# Mutating a minibinder against an AraC-type sugar-binding domain

The target is an AraC-type arabinose-binding/dimerisation domain-containing protein from Myxococcales, possibly represented here by a single domain.

Target sequence: MTMEIAVLHRAACATVVDYRCRARPGDPAVEERHRDLSLSYVRRGSFGYRSRGAAHELVAGATLVGHAGEAYRCTHDHHGGGDECLSFQFSADALEALGAAPRPWPA

Starting binder, 93 residues: DKKGRRIEVTWSRSGDDDDGGNIETVTVRYYKGETAVIITMIVNRKTDVVTVTVERQPSPGKPPILLVKFIVDKPDKNGKSSIKVTSNLPLNQ

Here is the predicted structure of the unmutated complex.
């Protein structure tokens, strides 16, 4: 089981990551918790996604919003050559700073 | 939340119809009092180009102000993604 992570951009306002998972069938499900608000797009492949008791099969073309602190579980019960997901992540600190930026624009 | 922060998510699929192609738009609004941080991800499933904009709306009667824009192109033949970032923020390079 490997997850390849390519960080395309890392700044105080956002982190942009390309996740590439090469999970094999039968690999154990991974339970995680979203740390940051994330907006994600599944570029290819598929994986099972469970959150708040609801189960979904995310396939290429699917979009996903992950809320900070929300538990989720990913499963890889089928073979499609893995999956690839592009994710834009915004921390709570980033969201607060973006809303409070003092200089840019007059009211 | 305890400080009046609220997150609102809106989904739109303008590309489901004949003319727009496969465009999916996801908008997340993070409210902080009257101010909103608006994050919009636009996916063109035809080109596999993903555009994310981050805007601040100072108050409901004001136009949103673009803070940063990300454009991620379809991965190249080697699987490499490229990203373009345009920012009005000193927090980005």
């Amino acid at each position: 089981m490997t997850m390849e992570i390519a960080v395309l951009h890392r700044a105080a306002c956002a982190t942009v990551v390309d996740y590439r998972c090469r999970a094999r069938p039968g690999d154990p499900a991974v339970e995680e918790r979203h740390r940051d608000l994330s907006l994600s797009y599944v570029r290819r492949g598929s994986f099972g996604y469970r959150s708040r008791g609801a189960a979904h099969e995310l396939v290429a073309g699917a979009t996903l919003v992950g809320h900070a602190g929300e538990a989720y579980r990913c499963t890889h019960d089928h073979h499609g050559g893995g999956d690839e997901c592009l994710s834009f992540q915004f921390s709570a600190d980033a969201l607060e700073a973006l809303g409070a930026a003092p200089r840019p624009w007059p009211a | 939340d305890k400080k009046g922060r609220r997150i609102e998510v809106t989904w739109s699929r303008s590309g489901d119809d004949d003319d727009g192609g496969n465009i999916e738009t996801v908008t997340v609004r993070y409210y902080k009092g009257e101010t909103a941080v608006i994050i919009t991800m636009i996916v063109n499933r035809k080109t596999d180009v993903v555009t994310v904009t981050v805007e601040r709306q100072p108050s409901p009667g004001k136009p949103p102000i673009l803070l940063v824009k990300f454009i991620v192109d379809k991965p190249d033949k080697n699987g490499k993604s490229s990203i373009k970032v345009t920012s009005n923020l000193p927090l980005n390079q």

The site lies mostly on target strands, where L37, L39, V65, L86, F88 and F90 form a hydrophobic surface accompanied by polar residues such as H9, R43 and T63. A target helix adds L95 through G99. The binder meets this site with six strands and nearby loops.

Nothing here is measured in the laboratory; both structures and binding effects are computed. Each mutant is built from and compared with the reference, the best design so far. Mutations always name binder residues.

## Mutant 1

M41->E with V68->Y is predicted to be tolerated, and the starting design remains the reference. On strand 3, methionine reaches target L39, S40, T63 and F88, whereas glutamate keeps only L39. The tyrosine on strand 5 gains packing against target C13 and L98, so a loss and a gain may cancel.

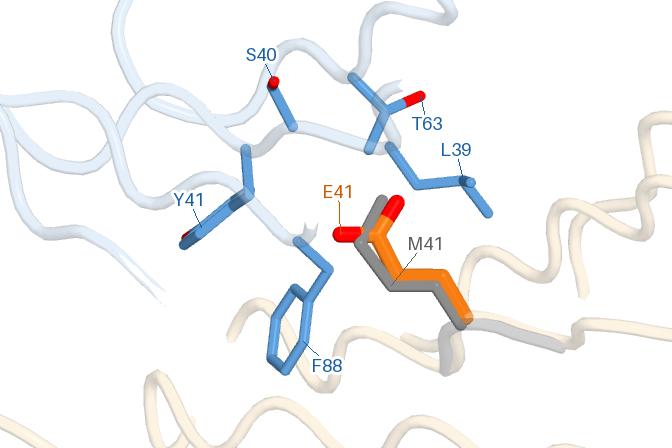
M41->E, with the old side chain gray, the new one orange, and target L39, S40, Y41, T63 and F88 blue. Only one of the repeated predictions is pictured each time, with dashes for its possible hydrogen bonds; the text counts only contacts that most of the models share.

## Mutant 2

Y30->E with D73->N is level with the reference by the score and is not kept. Glutamate on strand 2 still rests against target L95 but loses the tyrosine's hydrogen bond to E96. Binder loop position 73 bonds to target R43 through its backbone, which asparagine does too.

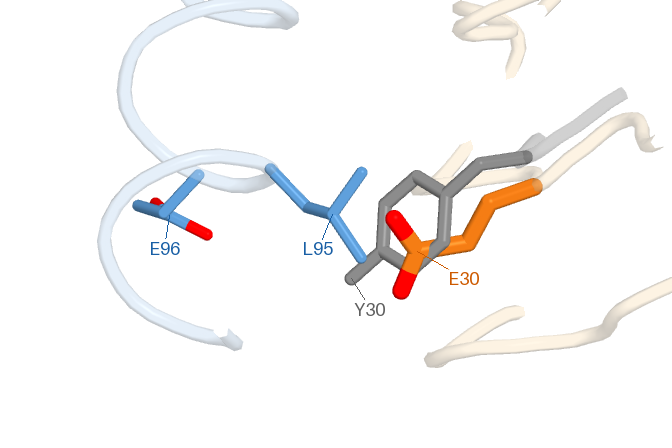
Y30->E beside target L95 and E96.

## Mutant 3

W11->R is predicted to improve binding and becomes the reference. Tryptophan on strand 1 lies against target V65, while arginine only grazes T63, L64 and V65. Binder M41 also loses contact with target F88. These contacts do not explain the gain, although a flexible, charged side chain may suit a partly exposed position better than an aromatic ring.

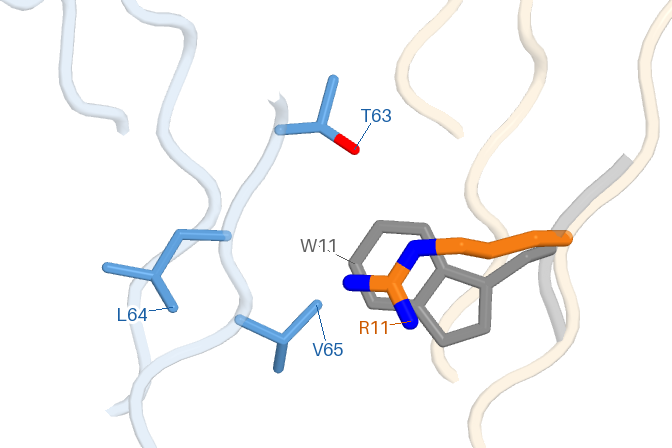
W11->R near target T63, L64 and V65.

## Mutant 4

The calculation disfavors R11->F with K32->E, so both are discarded. Phenylalanine restores packing against target V65, but on strand 2 a salt bridge to target E96 gives way to neighboring negative charges. Repulsion and the loss of binder R11 are both plausible causes, and this pair cannot separate them.

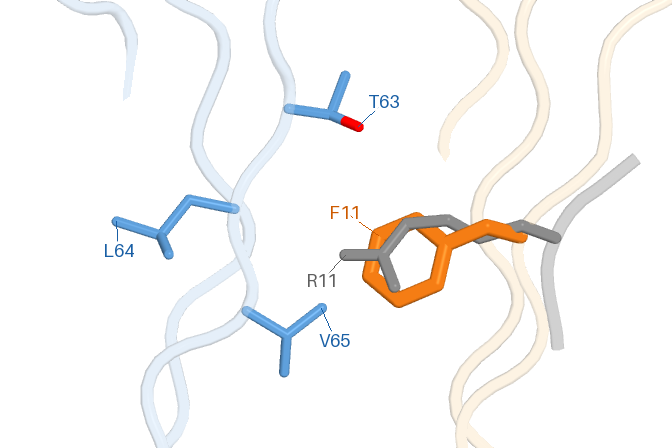
R11->F near target T63, L64 and V65.

## Mutant 5

M41->Q with D48->S leaves predicted binding about the same, and the reference stands. Glutamine holds target L39 but releases S40 and T63. Serine on strand 4 gives up the aspartate's hydrogen bonds to target Y41 and R43, along with the R43 salt bridge. New contacts, from binder V72 to target L8 and binder P90 to target W105, may compensate.

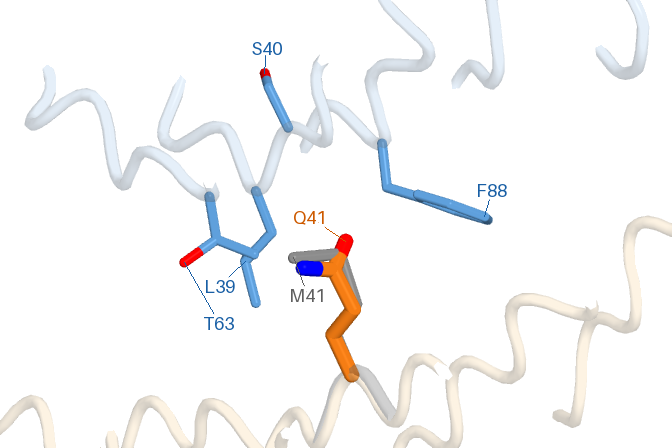
M41->Q among target L39, S40, T63 and F88.

## Mutant 6

P58->E is neutral in the calculation and is not adopted. This loop proline has no persistent partner, and glutamate merely brushes target A101, so the interface hardly changes.

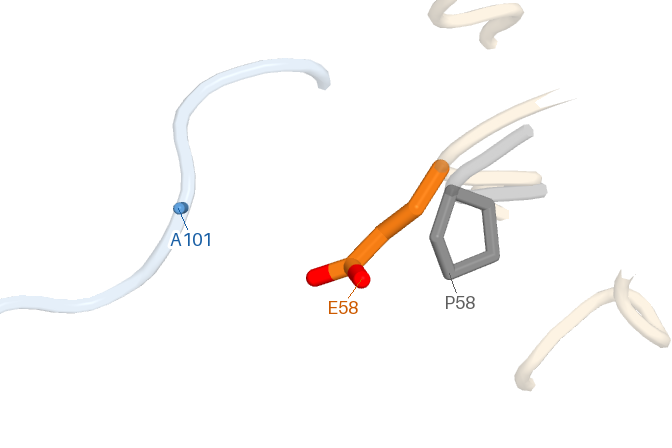
P58->E near target A101.

## Mutant 7

V9->S with T35->Q is predicted to be tolerated, without displacing the reference. Serine on strand 1 surrenders most of the valine's contact with target V65. On strand 3, the longer glutamine stays against target G99 and adds a hydrogen bond to its backbone, perhaps offsetting the lost packing.

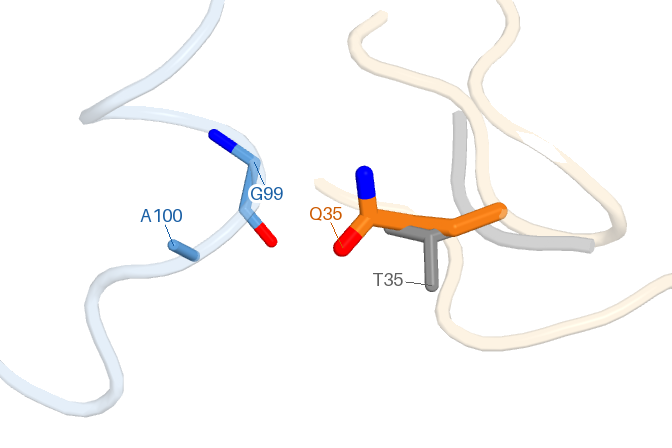
T35->Q beside target G99 and A100.

## Mutant 8

By the score, T10->S makes no appreciable difference, and threonine stays. Neither side chain at this strand 1 position consistently meets the target, which probably explains why removing a methyl group matters so little.

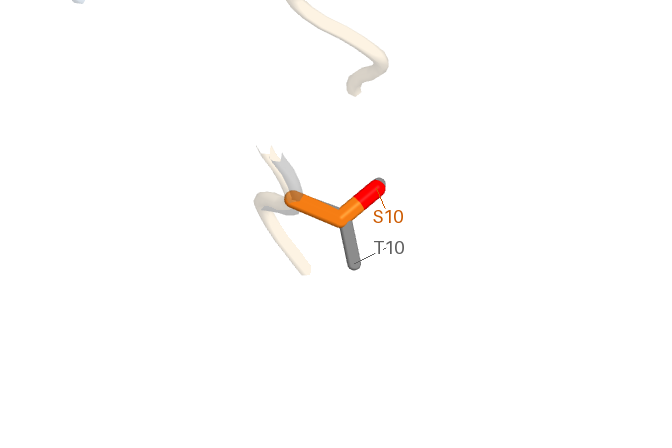
T10->S, with no target residue close enough to draw.

## Mutant 9

I39->M with N92->S is neither favored nor disfavored by the calculation and is set aside. Isoleucine on strand 3 contacts target L39 and F90, and methionine extends this to L37 and L95. Binder loop position 92 has no lasting contact in either form. The cost of ordering a flexible methionine may absorb the benefit of its reach.

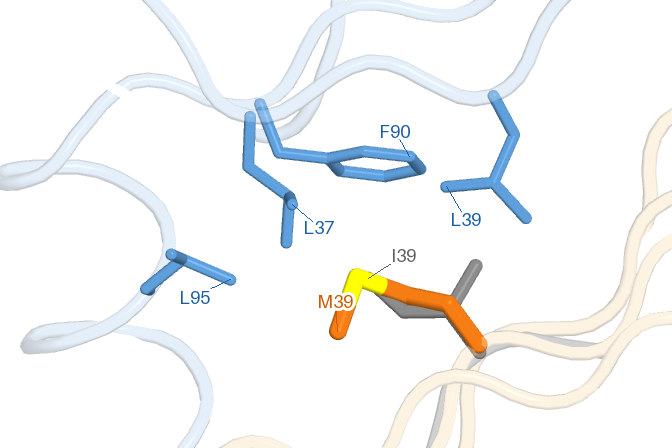
I39->M among target L37, L39, F90 and L95.

## Mutant 10

K32->I is predicted to be tolerated, leaving the reference unchanged. Isoleucine still lies against target E96 but cannot form the lysine's salt bridge. That bridge seems to contribute little overall, as is common when water competes for the charges.

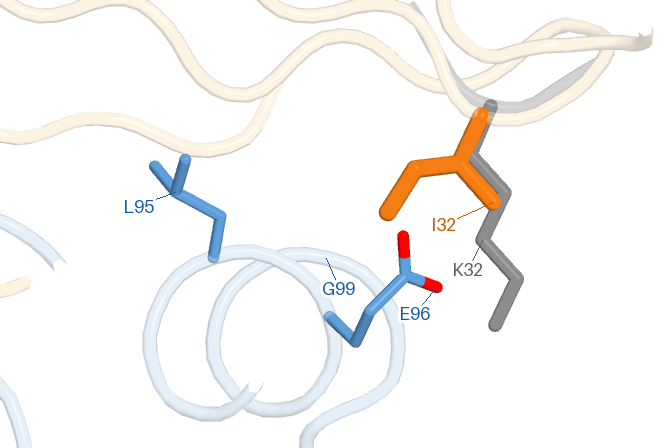
K32->I beside target L95, E96 and G99.

## Mutant 11

E24->I with K32->I is superior by the score and becomes the reference, with R11 retained. On strand 2, binder E24 hydrogen-bonds to target T63, whereas I24 only skims G61 and T63. Binder I32 again contacts target E96 without a salt bridge, and binder M41 gains target Y41 and F88.

Because K32->I alone is neutral, the gain appears to require E24->I, by itself or in combination. Removing a charge beside the hydrophobic surface may let the strands settle more closely.

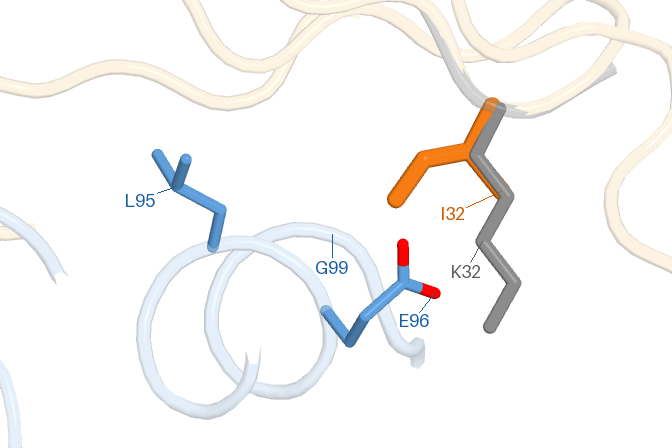
K32->I in the double mutant, with target L95, E96 and G99.

## Mutant 12

V37->W is predicted to be severely damaging and is rejected. Valine on strand 3 sits against target L98. Tryptophan instead contacts target L95 and E96 and hydrogen-bonds to the L95 backbone. Meanwhile, binder T35 loses target G99, binder R56 its bond to target L98, and binder L89 target C13. The large ring probably disrupts the fit around the helix.

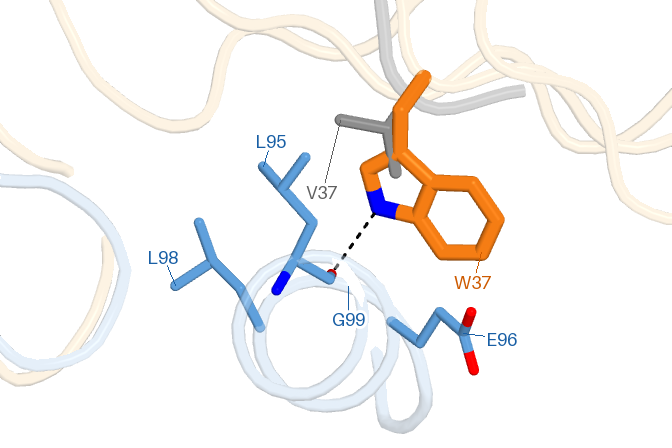
V37->W beside target L95, E96, L98 and G99.

## Mutant 13

I32->M with V37->A is inferior by the score, so neither is kept. Methionine retains target E96 and adds G99. Alanine still meets target L98, but binder L89 no longer does. Looser packing around that target leucine is a reasonable inference, though neither mutation is tested alone.

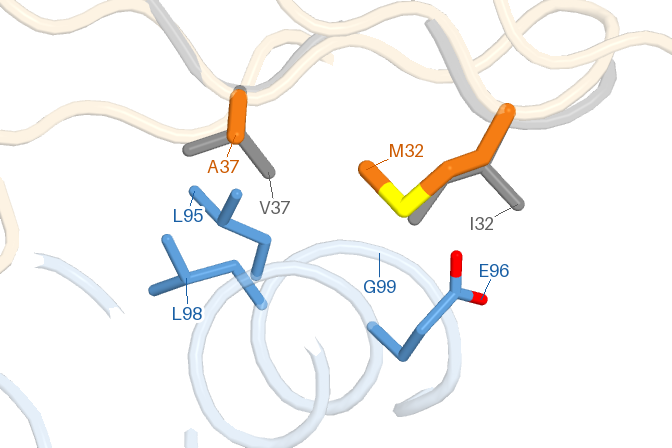
I32->M and V37->A with target L95, E96, L98 and G99.

## Mutant 14

F70->V is predicted to impair binding, and phenylalanine stays. From strand 5, its ring spans target H9, A14, V16 and F88, while valine reaches only F88. Hydrophobic character alone appears insufficient where a side chain must cover so broad a patch.

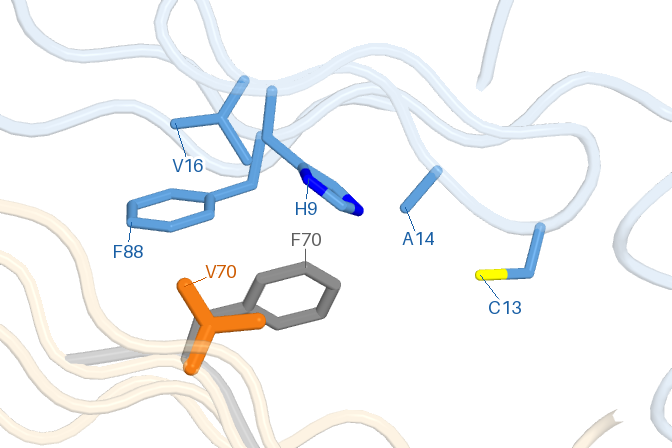
F70->V among target H9, C13, A14, V16 and F88.

## Mutant 15

The calculation rates V50->T about equal to the reference, which is retained. On strand 4, threonine keeps the valine's contacts with target L86 and F88 but loses Y41. Binder D48 also loses its bonds to target Y41 and R43, while binder S81 gains a hydrogen bond to that arginine. Threonine's valine-like shape may preserve enough packing.

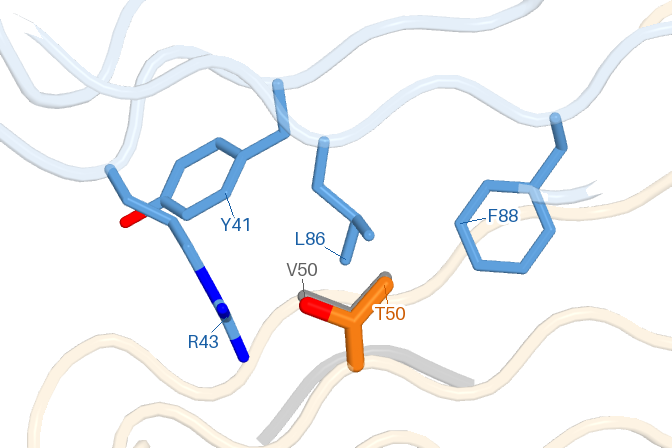
V50->T among target Y41, R43, L86 and F88.

## Mutant 16

V9->I with F70->L is disfavored by the calculation and dropped. Isoleucine contacts target V65 as valine does, but leucine keeps only target F88, abandoning H9, A14 and V16. The resemblance to F70->V suggests that the missing ring is responsible, although V9->I may contribute.

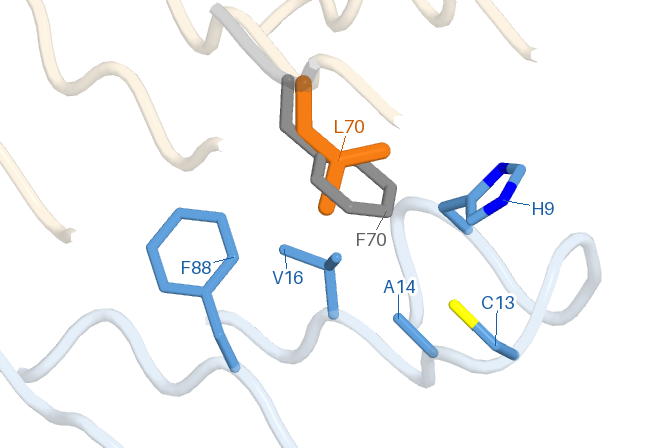
F70->L among target H9, C13, A14, V16 and F88.

## Mutant 17

K80->R has little predicted effect and is not carried forward. Both positive side chains make only glancing contact with target R20 from a binder loop. Binder S81 loses its hydrogen bond to target D18 at no evident cost.

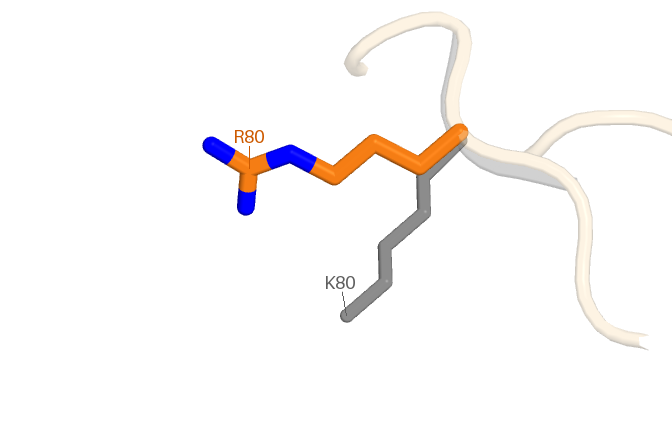
K80->R, with no target residue near enough to show.

## Mutant 18

K80->Q is predicted to be tolerated, and the reference holds. Glutamine removes both the charge and the faint contact with target R20, suggesting that neither matters much here.

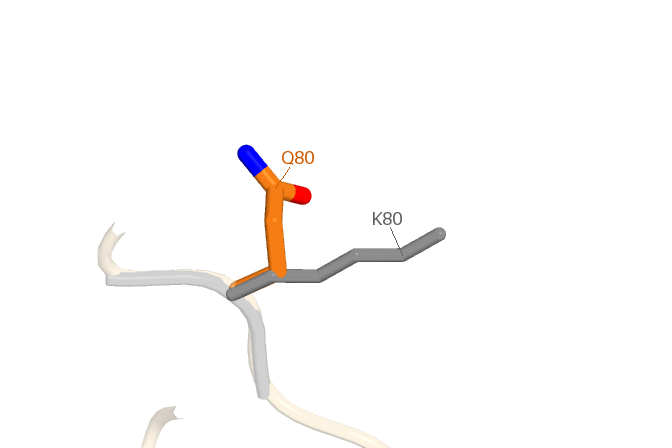
K80->Q, with no target residue within drawing range.

## Mutant 19

I7->R roughly ties with the reference by the score and is not adopted. Arginine on strand 1 lies against target H67, which isoleucine scarcely reaches, while binder Y30 loses packing against target E96. The exchange brings no apparent advantage.

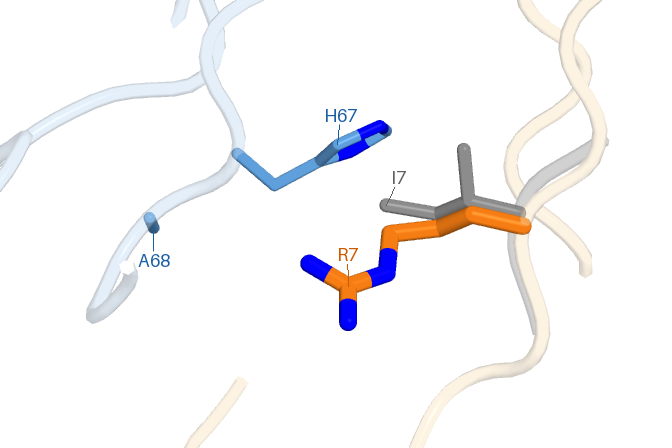
I7->R near target H67 and A68.

## What this target wants from a binder

The best design is mutant 11, which carries W11->R, E24->I and K32->I. It is far superior to the start by the score, and its interface is predicted with confidence.

Final binder: DKKGRRIEVTRSRSGDDDDGGNIITVTVRYYIGETAVIITMIVNRKTDVVTVTVERQPSPGKPPILLVKFIVDKPDKNGKSSIKVTSNLPLNQ

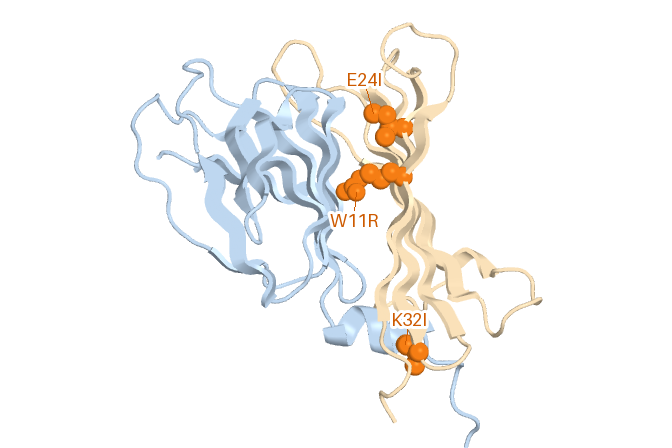
The final complex, with the target pale blue, the binder pale orange, and side chains that differ from the start as orange spheres.

The predictions favor a hydrophobic binder face, with V28, I39, M41, V50, V52, V54 and V72 covering the target strands, although several of these positions are untested. Size matters most clearly at two binder positions. Position 70 favors phenylalanine, whose ring reaches from target H9 to F88, and position 37 favors a compact valine against target L98.

Elsewhere on the binder, the calculation prefers arginine to tryptophan at position 11, and isoleucine to glutamate at 24 when paired with I32. Binder R5, Y30, D48, R56 and S81 supply polar contacts, but those of Y30, D48 and S81 can be lost without a clear predicted penalty.

The predictions argue against a bulky ring at binder position 37 and smaller aliphatic side chains at 70. Less certainly, because the evidence comes from paired mutations, they also discourage alanine at 37 and a negative charge at 32, beside target E96.